# Side-chain swaps in a nanobody against ribosomal protein uL11

The target is large ribosomal subunit protein uL11 from Mycoplasma, and the binder is a 115-residue nanobody. All structures and outcomes here are computed predictions, untested by experiment.

Target sequence: MLFKSANRIAKLELIGGQAKPGPALASLGINMAQFSKDFNEKTSNRQGDRVPVVIEISPSKAFKFQLKTTPTSDLLKKAAGIEKGATNPKGEVVATLPYSKVVEIAQYKLEDSNTDNLDSMISMVMGTARQMGLKIEDKP

Starting design: EVQLVESGGGLVQAGESLRLSCAASGSISILLSMGWYRQPPGKQREGVAAIGSGGSTNYAESVKGRFAISKANAKNTVYLQMNSLRPEDTAVYYCKVDTLHPSYWGQGTQVTVSS

Numbering is sequential along each chain, rather than by an antibody scheme. The starting design, our first lead, sits on the target with all three binding loops. In CDR1, Leu32 rests on the target's helical Lys78 and Ala79, and Ile30 on its Glu104. CDR2 lies across the target's Ala79, Gly81, Ala95, Thr96 and Pro98. In CDR3, Leu100 and His101 both meet the target's Tyr108.

## Trial 1

Problem: Is the S53W, N58Y variant a weaker or stronger partner for the target?

Solution: Much weaker, the prediction says. In the current lead, Ser53 of CDR2 makes a backbone hydrogen bond with the target's Ala79 and nestles against its Pro98 and Lys101. Asn58 only brushes the target's Gly81 to Glu83. The variant finds no reliable placement. Two aromatic rings may be too bulky here, though neither can be blamed alone.

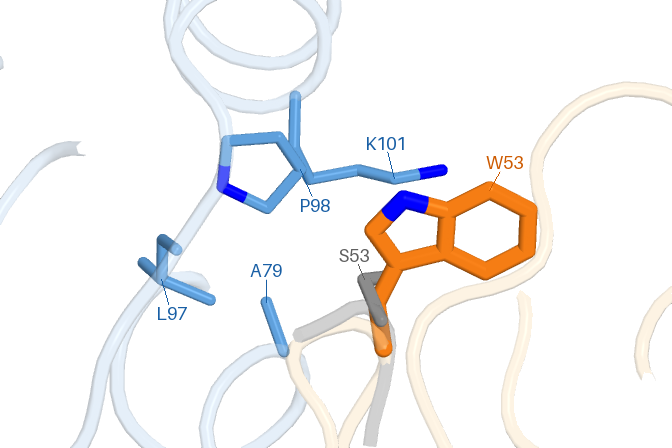
S53W near the target's Ala79, Pro98 and Lys101, with the old side chain gray, the new one orange and target residues blue. Here and below, any dashes link polar atoms that lie close in one sampled model; the text counts only contacts that most of the models share.

## Trial 2

Problem: True or false: L32I with A50L weakens predicted binding.

Solution: True, and severely. The binder's Leu32 lies against the target's Lys78 and Ala79, and its Ala50 against Gly81. With the swaps, the pose becomes uncertain. Isoleucine branches closer to the backbone and leucine needs more room than alanine, so either could spoil a close fit.

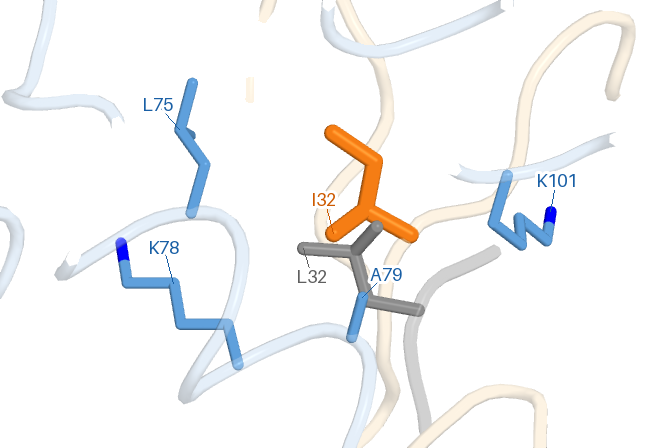
L32I beside the target's Leu75, Lys78, Ala79 and Lys101.

## Trial 3

Problem: What do G52D and N58E do to the modelled strength of the complex?

Solution: They weaken it greatly. The binder's Gly52 grazes the target's Ala79 to Gly81, while Asn58 is near its Glu83. No dependable pose emerges. Aspartate may crowd the first spot, and glutamate may be repelled at the second.

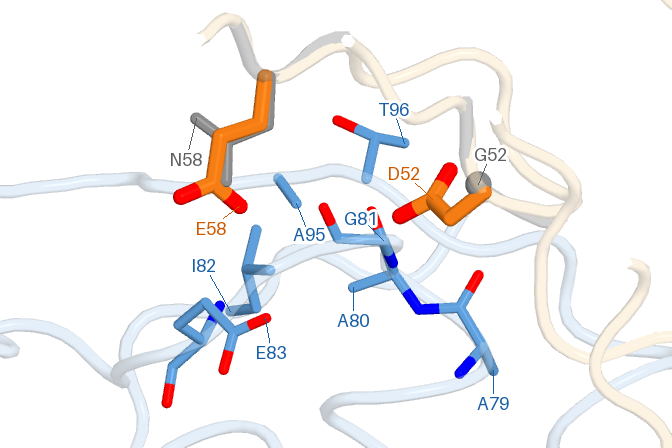
G52D and N58E laid onto the earlier pose, near the target's Ala79 to Glu83.

## Trial 4

Problem: Is N58T with L100F likely to harm binding?

Solution: Yes, it is predicted to be harmful. Leu100 in CDR3 makes hydrophobic contact with the target's Leu75 and Tyr108, whereas the binder's Asn58 has little contact. The variant cannot be placed with confidence. A rigid ring may fit those helices less well than leucine, but the threonine could also be responsible.

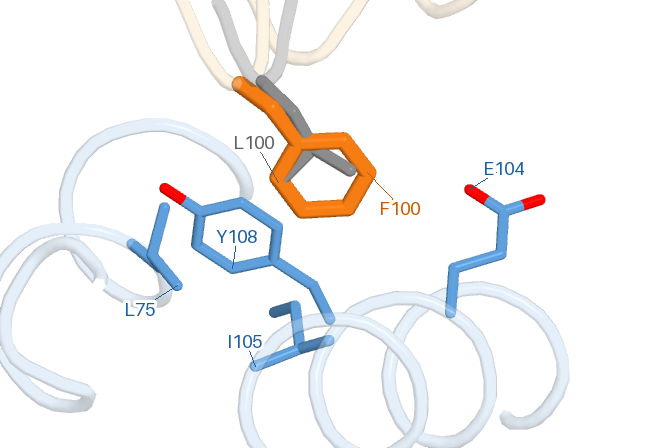
L100F among the target's Leu75, Glu104, Ile105 and Tyr108.

## Trial 5

Problem: Does G52E alone give a weaker or stronger partner?

Solution: A far weaker one, as modelled. Having no side chain, the binder's Gly52 can skim the target's Ala79, Ala80 and Gly81. Glutamate leaves no trustworthy pose, which suggests that a long, charged group has neither room nor a partner there.

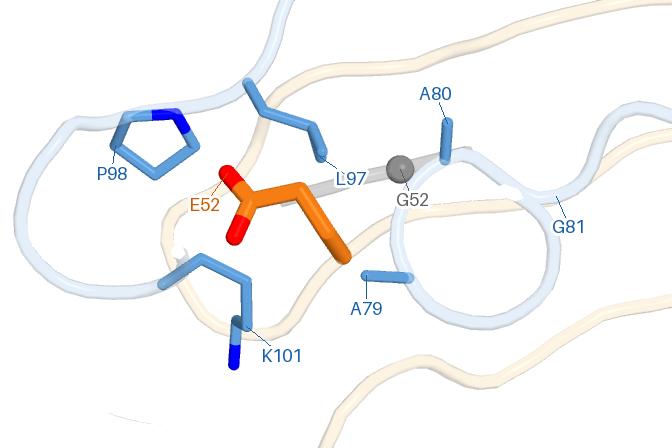
G52E facing the target's Ala79, Ala80 and Gly81.

## Trial 6

Problem: True or false: G54I with S56N lowers the expected affinity.

Solution: True, by a wide margin. In CDR2, Gly54 lightly touches the target's Thr96 to Pro98, while Ser56 rests on its Ala95 and hydrogen-bonds to its Thr96 backbone. The variant has no settled pose. Isoleucine may strain a turn suited to glycine, although its effect is not separated from the asparagine's.

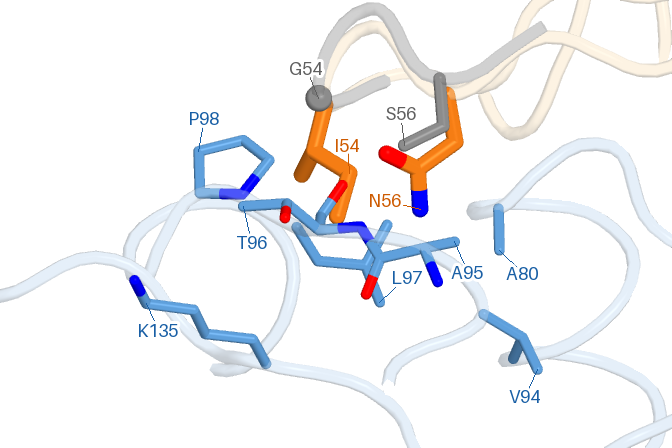
G54I and S56N laid onto the earlier pose, along the target's Val94 to Pro98.

## Trial 7

Problem: What do T99S and S103V do to the predicted strength of the complex?

Solution: They reduce it. Thr99 and Ser103 of CDR3 make only glancing contact with the target's Lys78, yet the variant loses its well-defined placement. Such faint contacts do not explain the result.

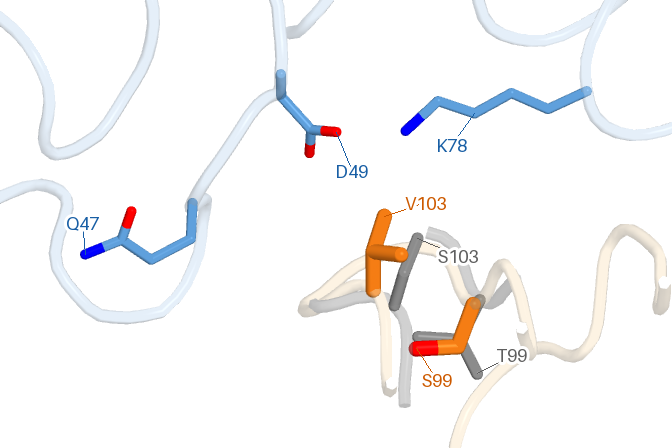
T99S and S103V near the target's Gln47, Asp49 and Lys78.

## Trial 8

Problem: Is S53V likely to be harmful to binding?

Solution: Yes, the prediction is for weaker binding. The binder's Ser53 sits against the target's Pro98 and Lys101, with its backbone bonded to that of Ala79. Valine gives no reliable pose. Its branched side chain may hold the two backbones apart.

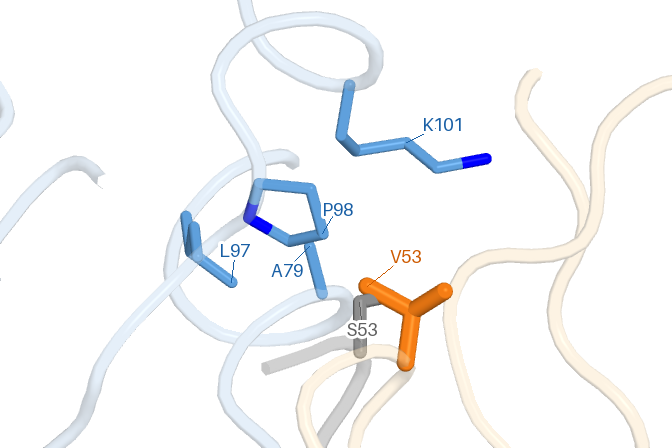
S53V beside the target's Ala79, Pro98 and Lys101.

## Trial 9

Problem: Is the S53E variant a weaker or stronger partner?

Solution: Weaker, by prediction. Glutamate could in principle pair with the target's Lys101, which the binder's Ser53 touches, but the pose is again uncertain. Since hydrophobic and acidic replacements both lose ground, serine's small size seems to matter.

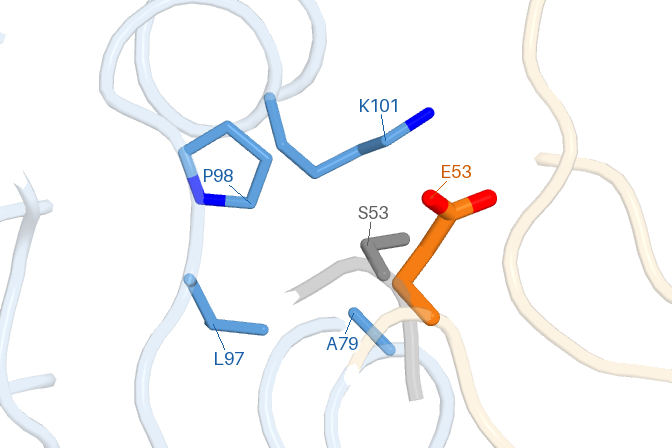
S53E near the target's Ala79, Pro98 and Lys101.

## Trial 10

Problem: True or false: S33R weakens the modelled binding.

Solution: True, and heavily. Ser33 in CDR1 hydrogen-bonds to the backbone of the target's Lys78. With arginine, no convincing pose remains. It is probably too long to reproduce that short-range bond, and it would bring positive charge near a lysine.

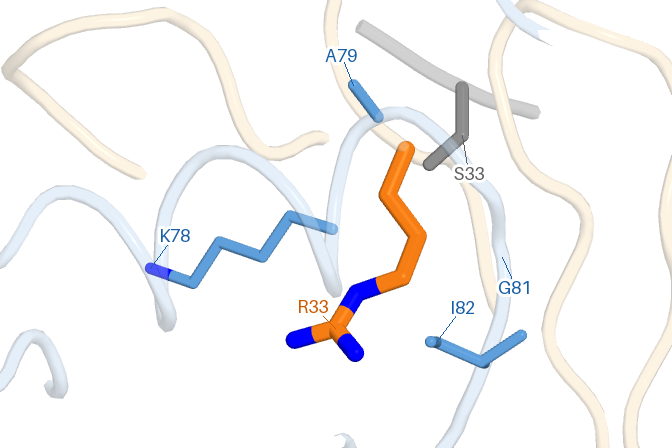
S33R beside the target's Lys78, Ala79, Gly81 and Ile82.

## Trial 11

Problem: What do S33T and S53R do to the computed strength of the complex?

Solution: They cut it sharply. These two binder serines hydrogen-bond to the target's backbone at Lys78 and Ala79, and the variant has no secure placement. Threonine keeps a hydroxyl, while arginine fits the pattern of oversized residues at binder position 53, but their effects cannot be separated.

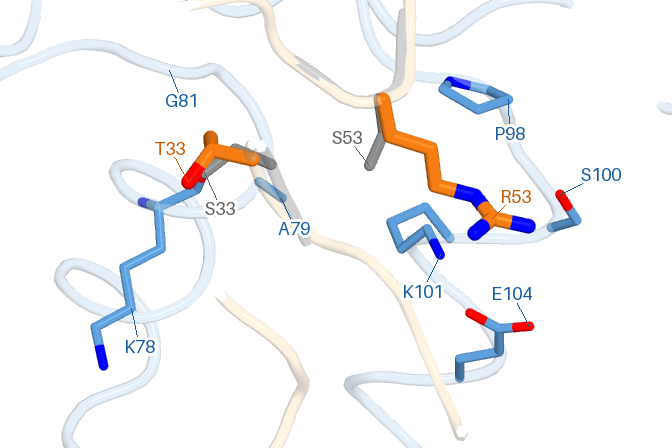
S33T and S53R laid onto the earlier pose, near the target's Lys78, Ala79, Pro98 and Lys101.

## Trial 12

Problem: Is P102G likely to be harmful to binding?

Solution: No, it is predicted to help. Pro102 in CDR3 just reaches the target's Asn45, and glycine also skims its Arg46 and Asp49. The larger changes lie elsewhere. The binder's Asp98 gains a salt bridge with the target's Lys78, its Leu100 backbone bonds to Tyr108, and its Asn58 bonds to the Gly81 backbone, although His101 leaves the target's Arg46. Removing proline's rigid ring plausibly lets the loop settle. This variant becomes the current lead.

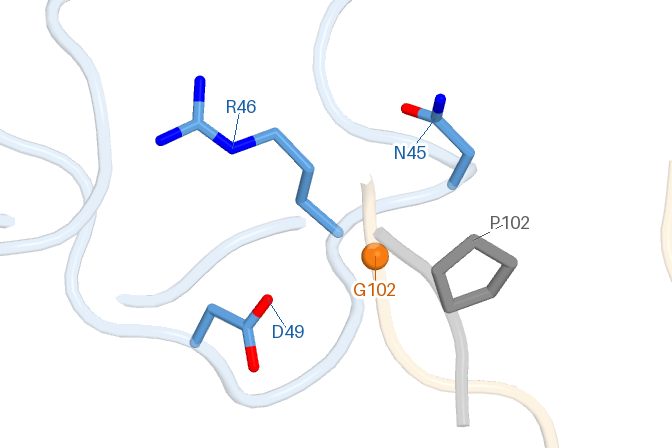
P102G near the target's Asn45, Arg46 and Asp49.

## Trial 13

Problem: Is the I30N, G52A variant a weaker or stronger partner?

Solution: Neither, according to the prediction. Asn30 keeps only a trace of Ile30's contact with the target's Glu104. The binder's Ala52 now rests on the target's Ala80, and its Trp105 bonds to the Gln47 backbone. However, its Ser53 loses both the bond to the target's Ala79 and the contact with Lys101. Gains and losses seem to cancel, and the current lead stays.

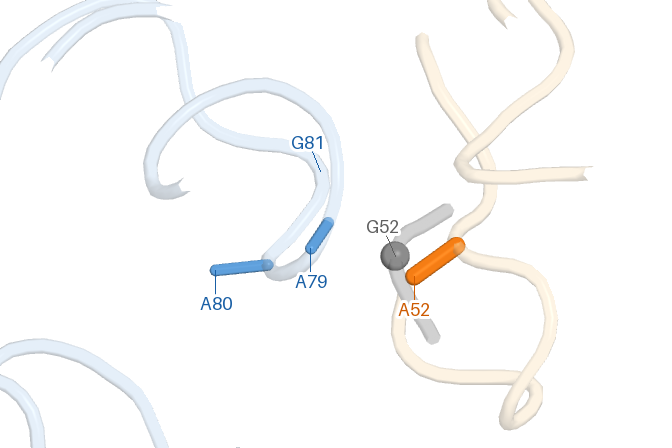
G52A facing the target's Ala79, Ala80 and Gly81.

## Trial 14

Problem: True or false: D98N makes the expected binding weaker.

Solution: True, drastically so. Asp98 in CDR3 lies against the target's Lys78 and forms a salt bridge with it. Asparagine has nearly the same shape but no charge, and the pose becomes unreliable. That points to the charge pairing as an anchor.

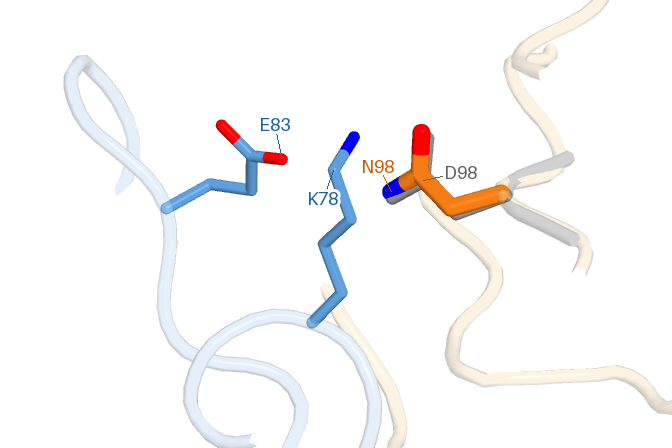
D98N laid onto the earlier pose, with the target's Lys78 and Glu83.

## Trial 15

Problem: What does H101K do to the predicted strength of the complex?

Solution: Nothing notable. Like histidine, the binder's new lysine leans on the target's Tyr108 and hydrogen-bonds through its backbone to Asn45. Lysine's carbon chain can apparently stand in for the ring. The current lead keeps histidine.

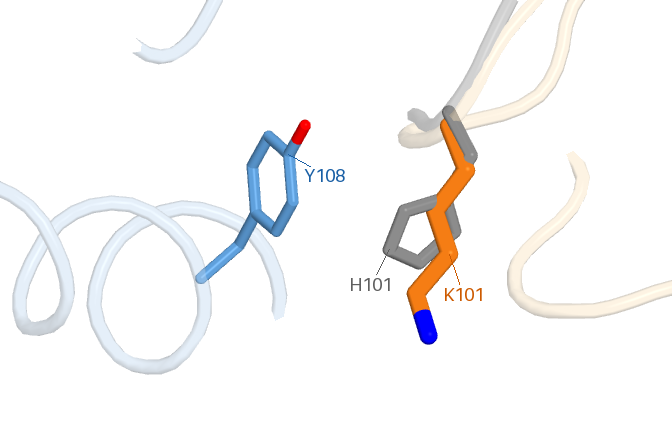
H101K beside the target's Tyr108.

## Trial 16

Problem: Is L31I with S56D likely to harm binding?

Solution: No, the predicted effect is beneficial. The binder's Ile31 keeps leucine's backbone bond to the target's Lys101. Asp56 still rests on the target's Ala95 and restores the bond to the Thr96 backbone, which Ser56 no longer makes in the current lead. A carboxylate is a good acceptor for a backbone NH, though the credit belongs to the pair. The binder's Leu32 also gains contact with the target's Lys101, while its Ser103 loses a bond to Lys78. Both swaps carry forward.

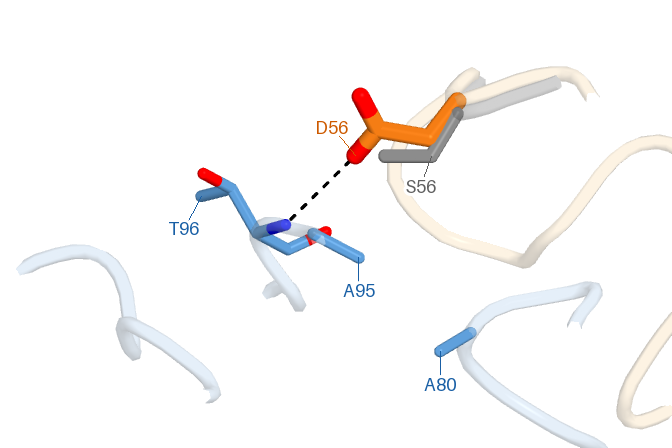
S56D beside the target's Ala80, Ala95 and Thr96.

## Trial 17

Problem: Is the I30V, S103N variant a weaker or stronger partner?

Solution: Stronger, as computed. Ile30 has no steady contact in the current lead, whereas valine settles against the target's Lys101 and Glu104. The binder's Asn103 keeps serine's backbone bond with the target's Asn45 and adds bonds to Asp49 and the Gln47 backbone, as suits a longer amide side chain. The binder's Leu100 gains contact with the target's Glu104, and its Tyr104 with Asn45. Against that, its Leu32 leaves the target's Lys101, and its Asp98 nears the like-charged Asp49. Either swap may drive the gain, and both join the current lead.

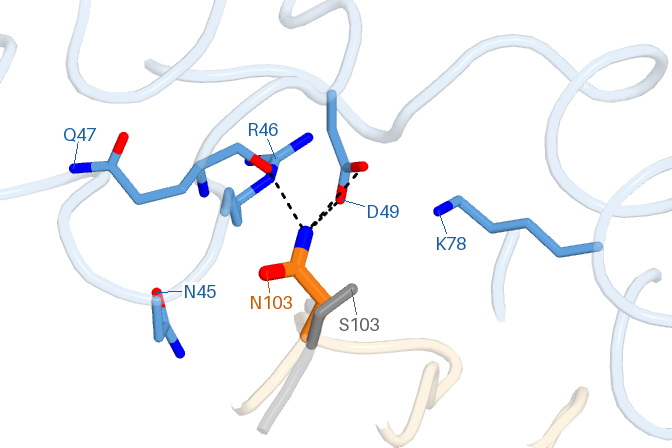
S103N among the target's Asn45, Gln47, Asp49 and Lys78.

## Trial 18

Problem: True or false: D56A weakens predicted binding.

Solution: True. Alanine cannot make Asp56's hydrogen bond to the target's Thr96 backbone, and it only brushes the target's Ala80, Gly81 and Ala95. The binder's Tyr104 also loses contact with the target's Asn45. This single swap suggests that the aspartate contributes in its own right, and the current lead keeps it.

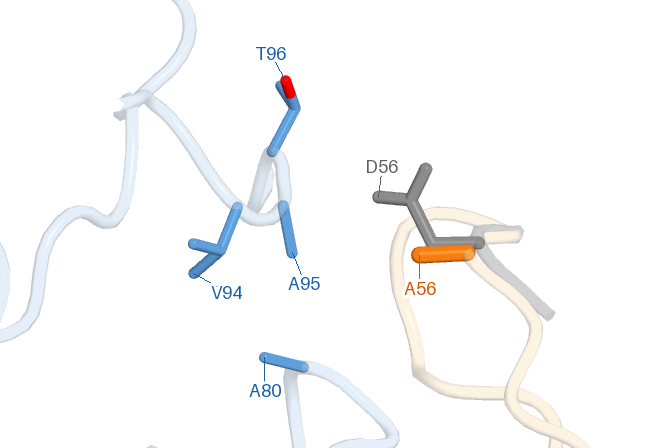
D56A beside the target's Ala80, Ala95 and Thr96.

## The resulting design

The best design comes from trial 17 and carries I30V, L31I, S56D, P102G and S103N. Its predicted binding is far better than the start's, with a confidently modelled interface.

Final sequence: EVQLVESGGGLVQAGESLRLSCAASGSISVILSMGWYRQPPGKQREGVAAIGSGGDTNYAESVKGRFAISKANAKNTVYLQMNSLRPEDTAVYYCKVDTLHGNYWGQGTQVTVSS

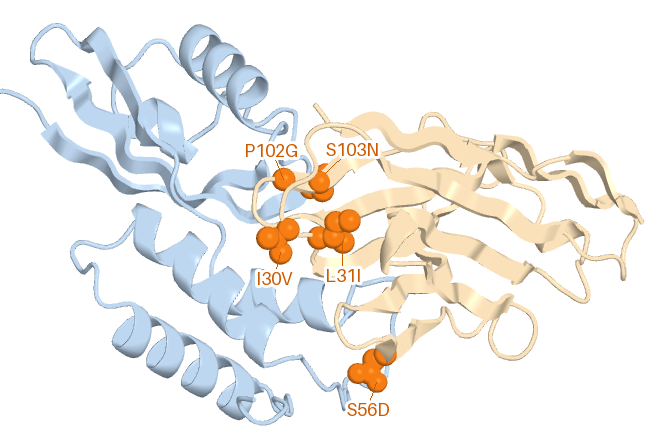
The final complex, with the target pale blue, the binder pale orange and side chains that differ from the start as orange spheres.

## What this target wants

The predictions favor a binder that closely grips the target's Lys78 and Ala79. That means an acidic side chain at binder position 98 for the salt bridge, and small serines at 33 and 53 to bond with the target's backbone. Leucines at binder positions 32 and 100 cover the helices, with Val30 alongside, although these were changed only in paired swaps.

At the edges, the predictions favor hydrogen-bonding side chains: the binder's Asp56 for the target's Thr96 backbone, and its Asn103 for Gln47 and Asp49. Flexible glycine is preferred to proline at binder position 102, while 101 accepts histidine or lysine.

The swaps to avoid, on these predictions, are those that neutralize the binder's Asp98, trim Asp56 to alanine, enlarge Ser53, or put a long, charged side chain at 33 or 52.